The target is a DUF6520 family protein from Sphingobacterium, possibly a single domain of it.

Target sequence: MKTKKLNLALIAVLLGTGAVFATNNPLKQSQRYYFYNNQWNQTPPPPSEDLECNPDHTTKICSALFDSAPTTTSNDVSSNPSASSIVAGNYE

Starting nanobody, numbered sequentially like the target: QVQLQESGGGLVQPGGSLRLSCAASGDVSSIYLVGWYRQSPGKQRELVATIDSGGSTHHVYSVKGRFTISRENAKNAWYLQMNSLKPEDTGVYYCHALLRSGDQSWGQGTQVTVSS

In silico complex, binder last:
């Protein structure tokens, strides 16, 4: 059976270079944060809090994706330029 | 100031599809966040979906997988593609824009009725 030298050389080159390029920060995970109790929380309000997102607050954020834990003390959309995937409203 | 005009509503059977359009005029380059909202009879207005200026979207759970918000940059228009429509999707659908200034604008709404 004849082995294909070209395939072996291509595999070796790809293995030698691919792992290095895959480890840079292209897979930084955004996480969803929820604003209630005057802070950004990593979980939705628990049922015991009796809070619901009121969408009438169209300029505020109930929840959004952030690349890192938000440090802002306001859930105004305008105060959170790094927020994405915004659920507009206010937990109350 | 931005003016919004919705269109594309109508009467459809359950399982049908509609595409809503929101055309913007005025200072459209200031728009930061666009949302679709709906108000069903006897209910408060609720959020349906949002899209920001970077193209990042959110859809509420009740419509996820059935509705898709999108933007056509060349036309200053936003869309809500609504598939697999249910009677509970019946309501008036409003387009909302939040500007970078903090100002906001609403369209007049378009009626969607899902009935057999």
């Amino acid at each position: 059976m004849k082995t294909k030298k070209l395939n072996l050389a291509l595999i070796a080159v790809l293995l030698g270079t691919g792992a290095v390029f895959a480890t840079n920060n292209p897979l930084k995970q955004s996480q969803r944060y929820y604003f209630y109790n005057n802070q950004w929380n990593q979980t939705p309000p628990p049922p015991s809090e009796d809070l619901e997102c009121n969408p009438d607050h169209t300029t505020k954020i109930c929840s959004a994706l952030f690349d890192s834990a938000p440090t802002t003390t306001s859930n105004d959309v305008s105060s959170n330029p790094s927020a994405s995937s915004i659920v507009a409203g206010n937990y109350e | 100031q931005v003016q919004l005009q919705e269109s594309g509503g109508g009467l459809v059977q359950p399982g049908g599809s509609l595409r809503l359009s929101c055309a913007a005029s005025g200072d459209v380059s200031s728009i930061y966040l666009v949302g679709w909202y709906r108000q069903s009879p006897g209910k408060q207005r609720e959020l349906v979906a949002t899209i920001d200026s970077g193209g990042s979207t959110h859809h509420v759970y009740s419509v996820k997988g059935r509705f898709t918000i999108s933007r056509e940059n060349a036309k200053n228009a936003w869309y809500l593609q609504m598939n697999s429509l249910k009677p509970e999707d019946t309501g008036v659908y409003y387009c909302h824009a939040l500007l970078r200034s903090g100002d906001q604008s609403w369209g007049q709404g378009t009626q969607v009725t899902v009935s057999s």

Every structure and binding outcome here comes from prediction, and nothing has been measured.

## Variant 1: positions 33 and 104

In the starting binder, our incumbent, L33 of CDR1 rests against target I86, and Q104 of CDR3 hydrogen-bonds to target T58. Say we engineer L to I at position 33 and Q to I at position 104. Is a gain, a loss or no real change in binding predicted?

A large loss, with no reliable pose. Isoleucine's side chain cannot hydrogen-bond, but either mutation could be responsible.

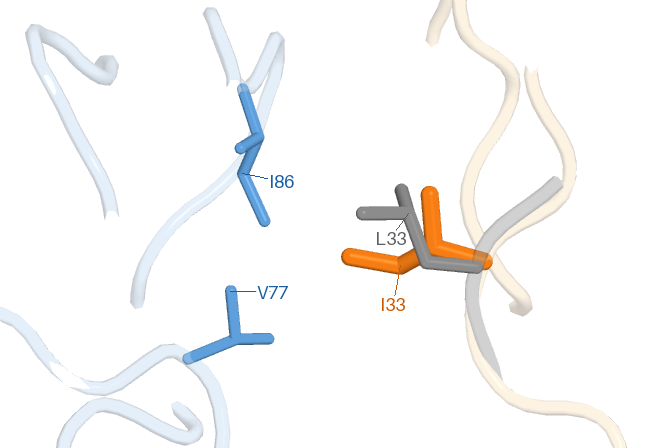
L to I at position 33, overlaid on the incumbent's pose near target V77 and I86, with the old side chain gray, the new orange and the target blue. Throughout, dashed lines are the polar contacts of just the one model drawn; the text counts only contacts that most of the models share.

## Variant 2: positions 52 and 98

Binder D52 in CDR2 grazes target A83, S84 and S85, while L98 in CDR3 lies against target T59 and V77. Is a variant with D to E at position 52 and L to F at position 98 expected to outperform the incumbent?

No, it falls far behind, and its placement is uncertain. Both side chains grow, so either may crowd the interface.

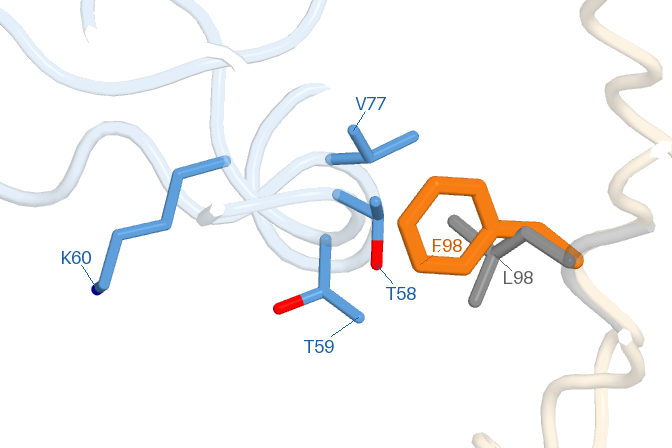
L to F at position 98, overlaid near target T58, T59, K60 and V77.

## Variant 3: positions 56 and 58

In CDR2, binder S56 touches target S84 and hydrogen-bonds to the S85 backbone, while H58 meets target S85 and V87. Do S to Y at position 56 and H to F at position 58 compromise predicted recognition?

Yes, severely, and no dependable complex emerges. Tyrosine's bulk or the loss of histidine's polarity could be the cause.

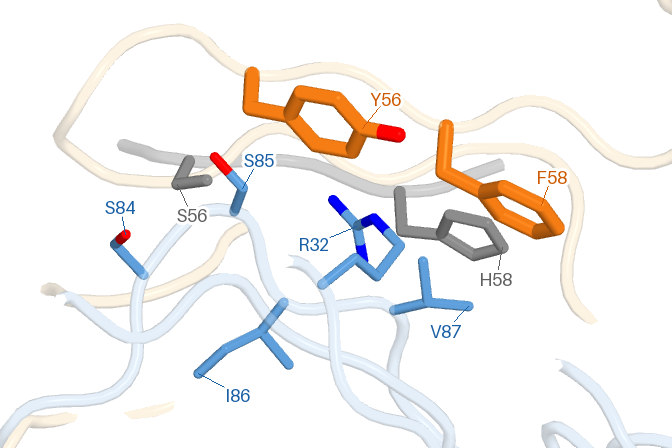
S to Y at position 56 and H to F at position 58, near target S84 through V87.

## Variant 4: position 33

Binder L33 contacts target I86. What happens to modelled binding with L to T at position 33 alone?

It drops, and the pose becomes uncertain. Threonine is shorter and more polar, so it probably covers the hydrophobic I86 less well.

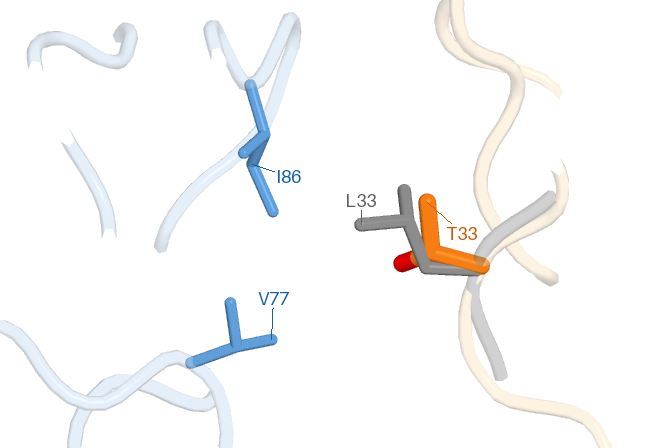
L to T at position 33, overlaid near target V77 and I86.

## Variant 5: positions 33 and 58

Binder L33 and H58 lie along target S85, I86 and V87. Should L to R at position 33 with H to T at position 58 beat the incumbent in prediction?

No, it does far worse, with no trustworthy pose. A charge beside I86 or a shorter reach toward V87 might explain this.

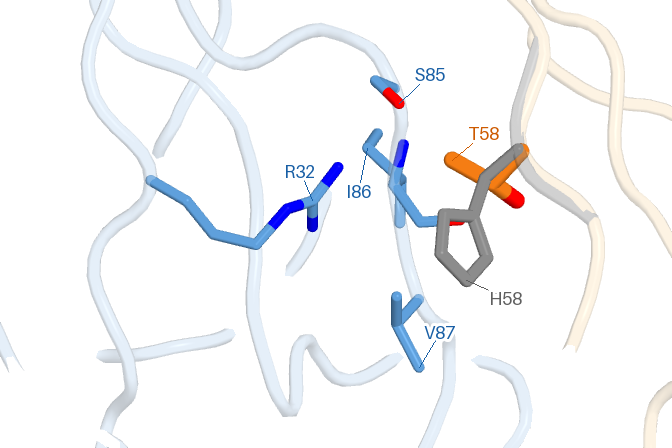
H to T at position 58, overlaid near target R32, S85, I86 and V87.

## Variant 6: positions 32 and 33

In CDR1, binder Y32 leans on target V77, and L33 on target I86. Is recognition expected to suffer from Y to F at position 32 and L to Y at position 33?

Yes, badly, and the binder has no clear placement. A ring at 33 may fit poorly, though the lost hydroxyl at 32 could also matter.

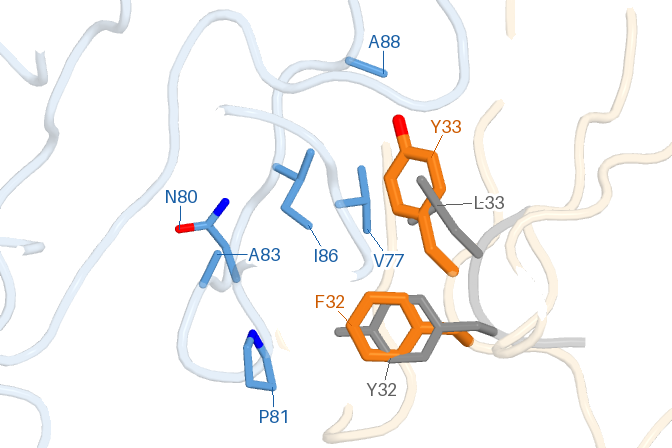
Y to F at position 32 and L to Y at position 33, near target V77, P81 and I86.

## Variant 7: positions 32 and 104

Binder Y32 touches target V77, and Q104 hydrogen-bonds to target T58. Suppose we make Y to H at position 32 and Q to R at position 104. Which way does predicted binding move?

Sharply down, without a reliable pose. Histidine offers less hydrophobic surface and arginine adds length and positive charge, but their effects cannot be separated.

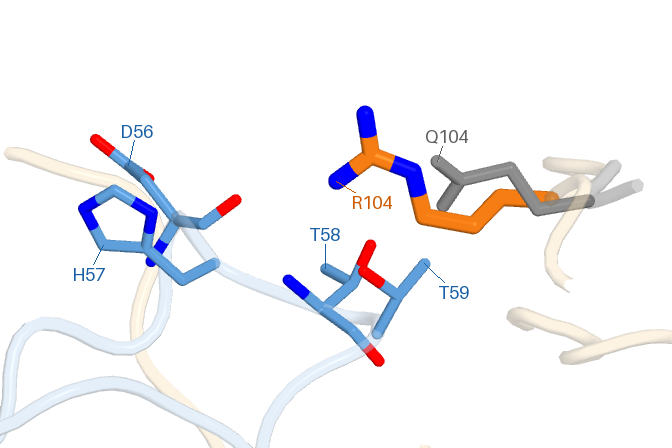
Q to R at position 104, overlaid near target D56 through T59.

## Variant 8: positions 32 and 33

Binder Y32 and L33 cover target V77 and I86. Does Y to N at position 32 with L to F at position 33 outperform the incumbent in the model?

No, it trails by far, and its position is unresolved. Polar asparagine may suit V77 poorly, or phenylalanine may be too bulky.

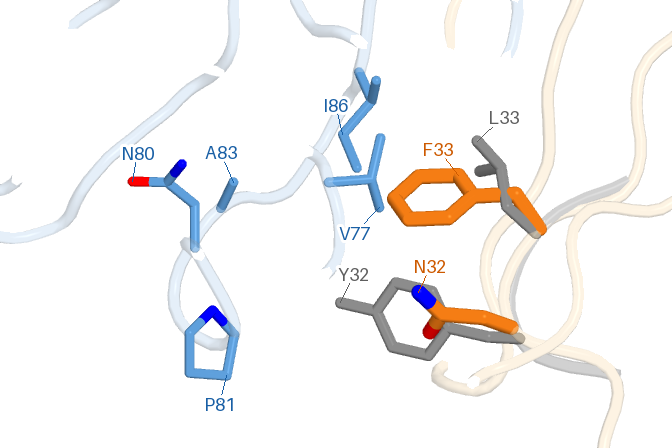
Y to N at position 32 and L to F at position 33, overlaid near target V77, P81 and I86.

## Variant 9: positions 103 and 104

In CDR3, binder D103 has no lasting target contact, while Q104 hydrogen-bonds to target T58. Do D to E at position 103 and Q to R at position 104 harm computed recognition?

Yes, greatly, leaving no credible pose. Arginine at 104 again comes under suspicion, but is not tested alone.

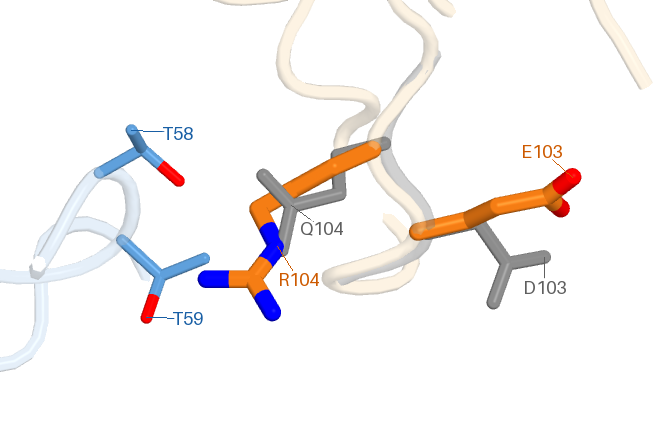
D to E at position 103 and Q to R at position 104, overlaid near target T58 and T59.

## Variant 10: position 101

Binder S101 in CDR3 makes no persistent contact with the target. Say we introduce S to G at position 101. Should we expect a gain, a loss or no real change?

A predicted loss, with an uncertain pose. Contacts do not explain it, though glycine might loosen the loop.

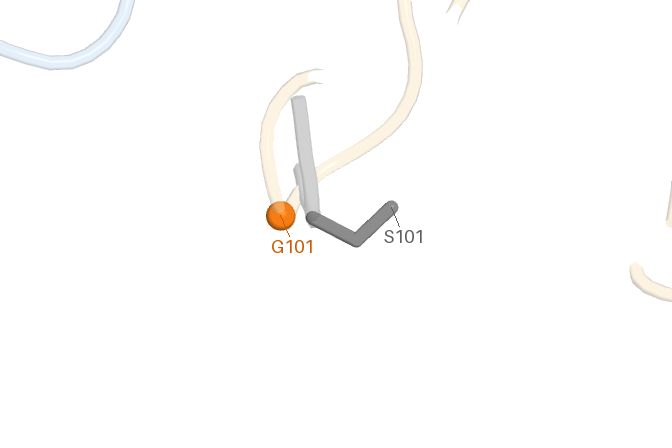
S to G at position 101, overlaid on the incumbent's pose, with no target residue close enough to draw.

## Variant 11: positions 33 and 50

Binder L33 touches target I86, whose backbone hydrogen-bonds to binder T50 in CDR2. Is L to W at position 33 with T to S at position 50 predicted to bind better than the incumbent?

No, far worse, and no dependable pose is found. Serine keeps a hydroxyl, so tryptophan's size seems the likelier problem, although neither is isolated.

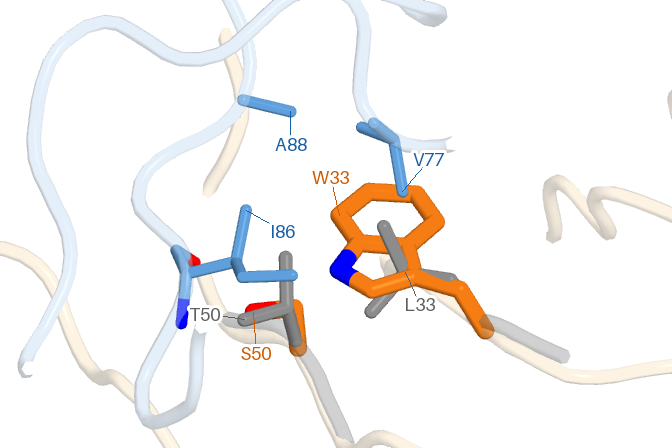
L to W at position 33 and T to S at position 50, overlaid near target V77, I86 and A88.

## Variant 12: position 32

Binder Y32 rests on target V77. Does Y to I at position 32 compromise modelled recognition?

No, recognition improves greatly, and this variant becomes the incumbent. I32 contacts both V77 and S78 in the target's helix, and binder L33 now reaches V77 too. A compact hydrophobic side chain probably nestles there better than tyrosine's ring. The gain comes despite losing a salt bridge between binder R45 and target D56.

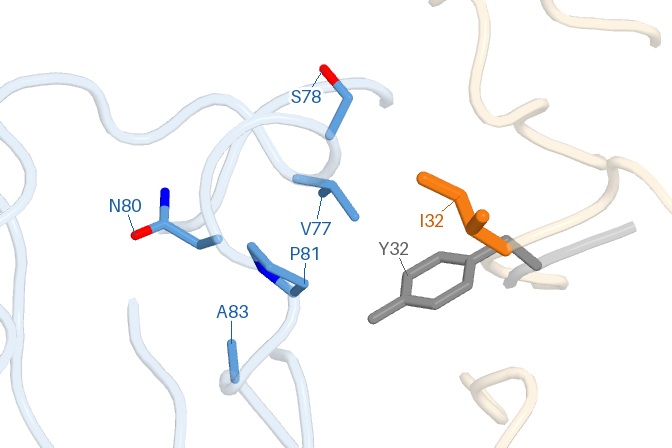
Y to I at position 32, near target V77, S78 and P81.

## Variant 13: positions 33 and 104

With I32 in place, binder L33 spans target V77 and I86, and Q104 still hydrogen-bonds to target T58. What do L to I at position 33 and Q to I at position 104 now do to predicted binding?

They cause a large loss, with no reliable pose. I32 does not rescue the pair, and the cause remains ambiguous.

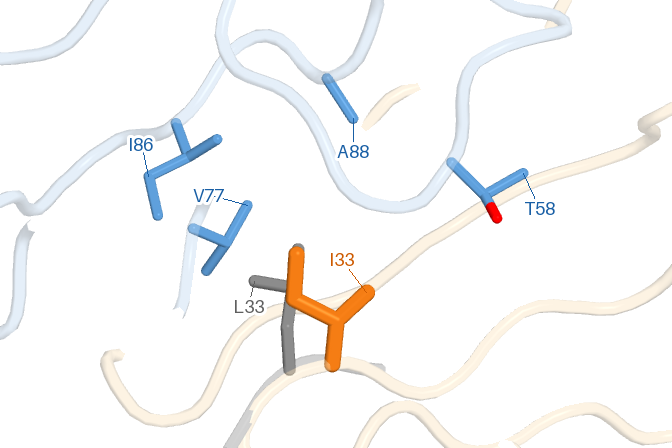
L to I at position 33, near target T58, V77, I86 and A88.

## Variant 14: position 33

Binder L33 bridges target V77 and I86. Is L to F at position 33 alone expected to outperform the incumbent?

No, it underperforms by a wide margin. F33 touches target T59 and V77 but leaves I86, and binder I32 loses V77. The ring apparently disrupts packing that leucine's size and shape allow.

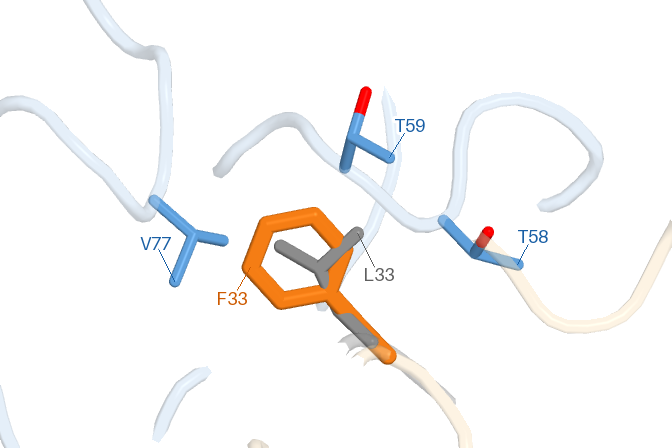
L to F at position 33, with the old binder overlaid on the new pose, near target T58, T59 and V77.

## Variant 15: positions 102 and 104

In CDR3, binder G102 only brushes target T59, and Q104 hydrogen-bonds to target T58. Do G to D at position 102 and Q to E at position 104 impair predicted recognition?

No, it improves, and both mutations join I32 in the new incumbent. D102 hydrogen-bonds to target S78, while E104 keeps the T58 bond and also lies against T59. Binder Q44 gains a hydrogen bond to target D56, and binder H96 loses its bond to T58. Carboxylates are good partners for serine and threonine hydroxyls, which may explain the gain, but neither mutation can take sole credit.

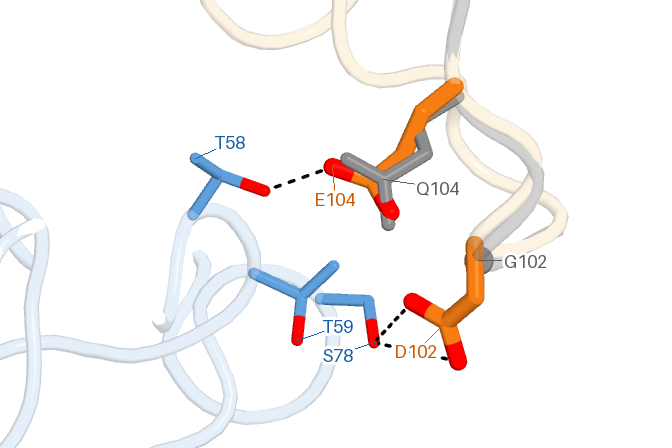
G to D at position 102 and Q to E at position 104, near target T58, T59 and S78.

## Variant 16: position 57

Binder T57 in CDR2 hydrogen-bonds through its backbone to target S85. Say we engineer T to H at position 57. Does computed binding rise, fall or hold?

It falls steeply. The backbone bond survives, but the pose shifts: binder Q44 loses its bond to target D56, and binder H58 loses its contact with target I86. Threonine's branched side chain may help hold this stretch in shape.

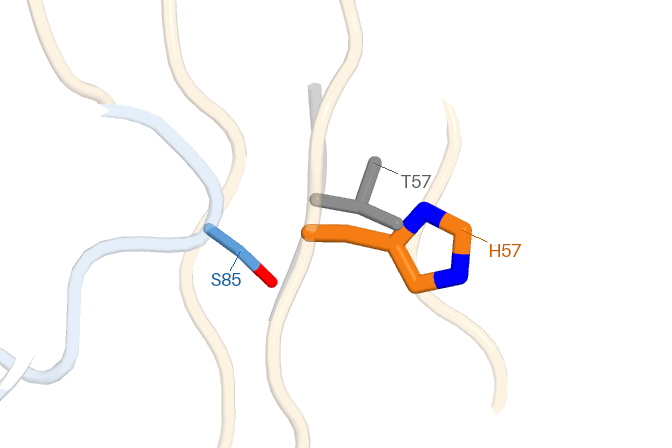
T to H at position 57, beside target S85.

## Variant 17: position 104

Binder E104 hydrogen-bonds to target T58 and touches T59. Does E to W at position 104 outperform the incumbent in prediction?

No, it does far worse and has no clear pose. These threonines seem to favor a modest-sized hydrogen-bond acceptor over a bulky ring.

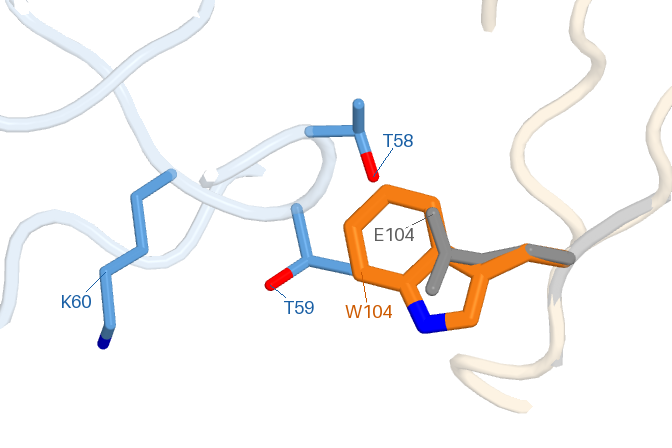
E to W at position 104, overlaid near target T58, T59 and K60.

## What the target wants

The best design is variant 15, carrying I32, D102 and E104. Its interface is modelled with confidence, and it is predicted to bind far better than the start.

Final sequence: QVQLQESGGGLVQPGGSLRLSCAASGDVSSIILVGWYRQSPGKQRELVATIDSGGSTHHVYSVKGRFTISRENAKNAWYLQMNSLKPEDTGVYYCHALLRSDDESWGQGTQVTVSS

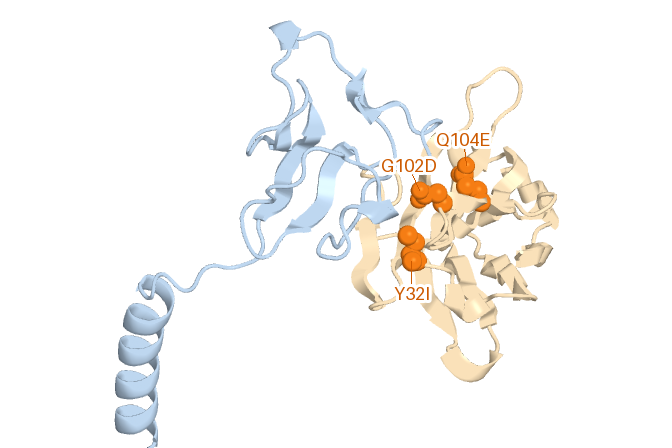
The final complex, with the target pale blue, the binder pale orange and the changed side chains as orange spheres.

The predictions favor aliphatic side chains against target V77 and I86: isoleucine at binder position 32 and leucine at 33, with L98 also covering V77. In CDR3 they favor hydrogen-bond acceptors, with D102 facing target S78 and E104 facing T58 and T59, a benefit shown only for the pair.

Along target S84 to V87, the model keeps the binder's polar T50, S56 and T57 for hydrogen bonds to the target, with H58 and L47 packed alongside. Framework Y37 and W106, together with H96, enclose target T58, and Q44 reaches target D56. Most of these supporting residues are never varied alone, so their ideal side chains remain open.

The predictions argue against threonine or phenylalanine at binder position 33, histidine at 57, glycine at 101 and tryptophan at 104. Isoleucine and arginine at 104 also fare poorly, though only alongside other mutations.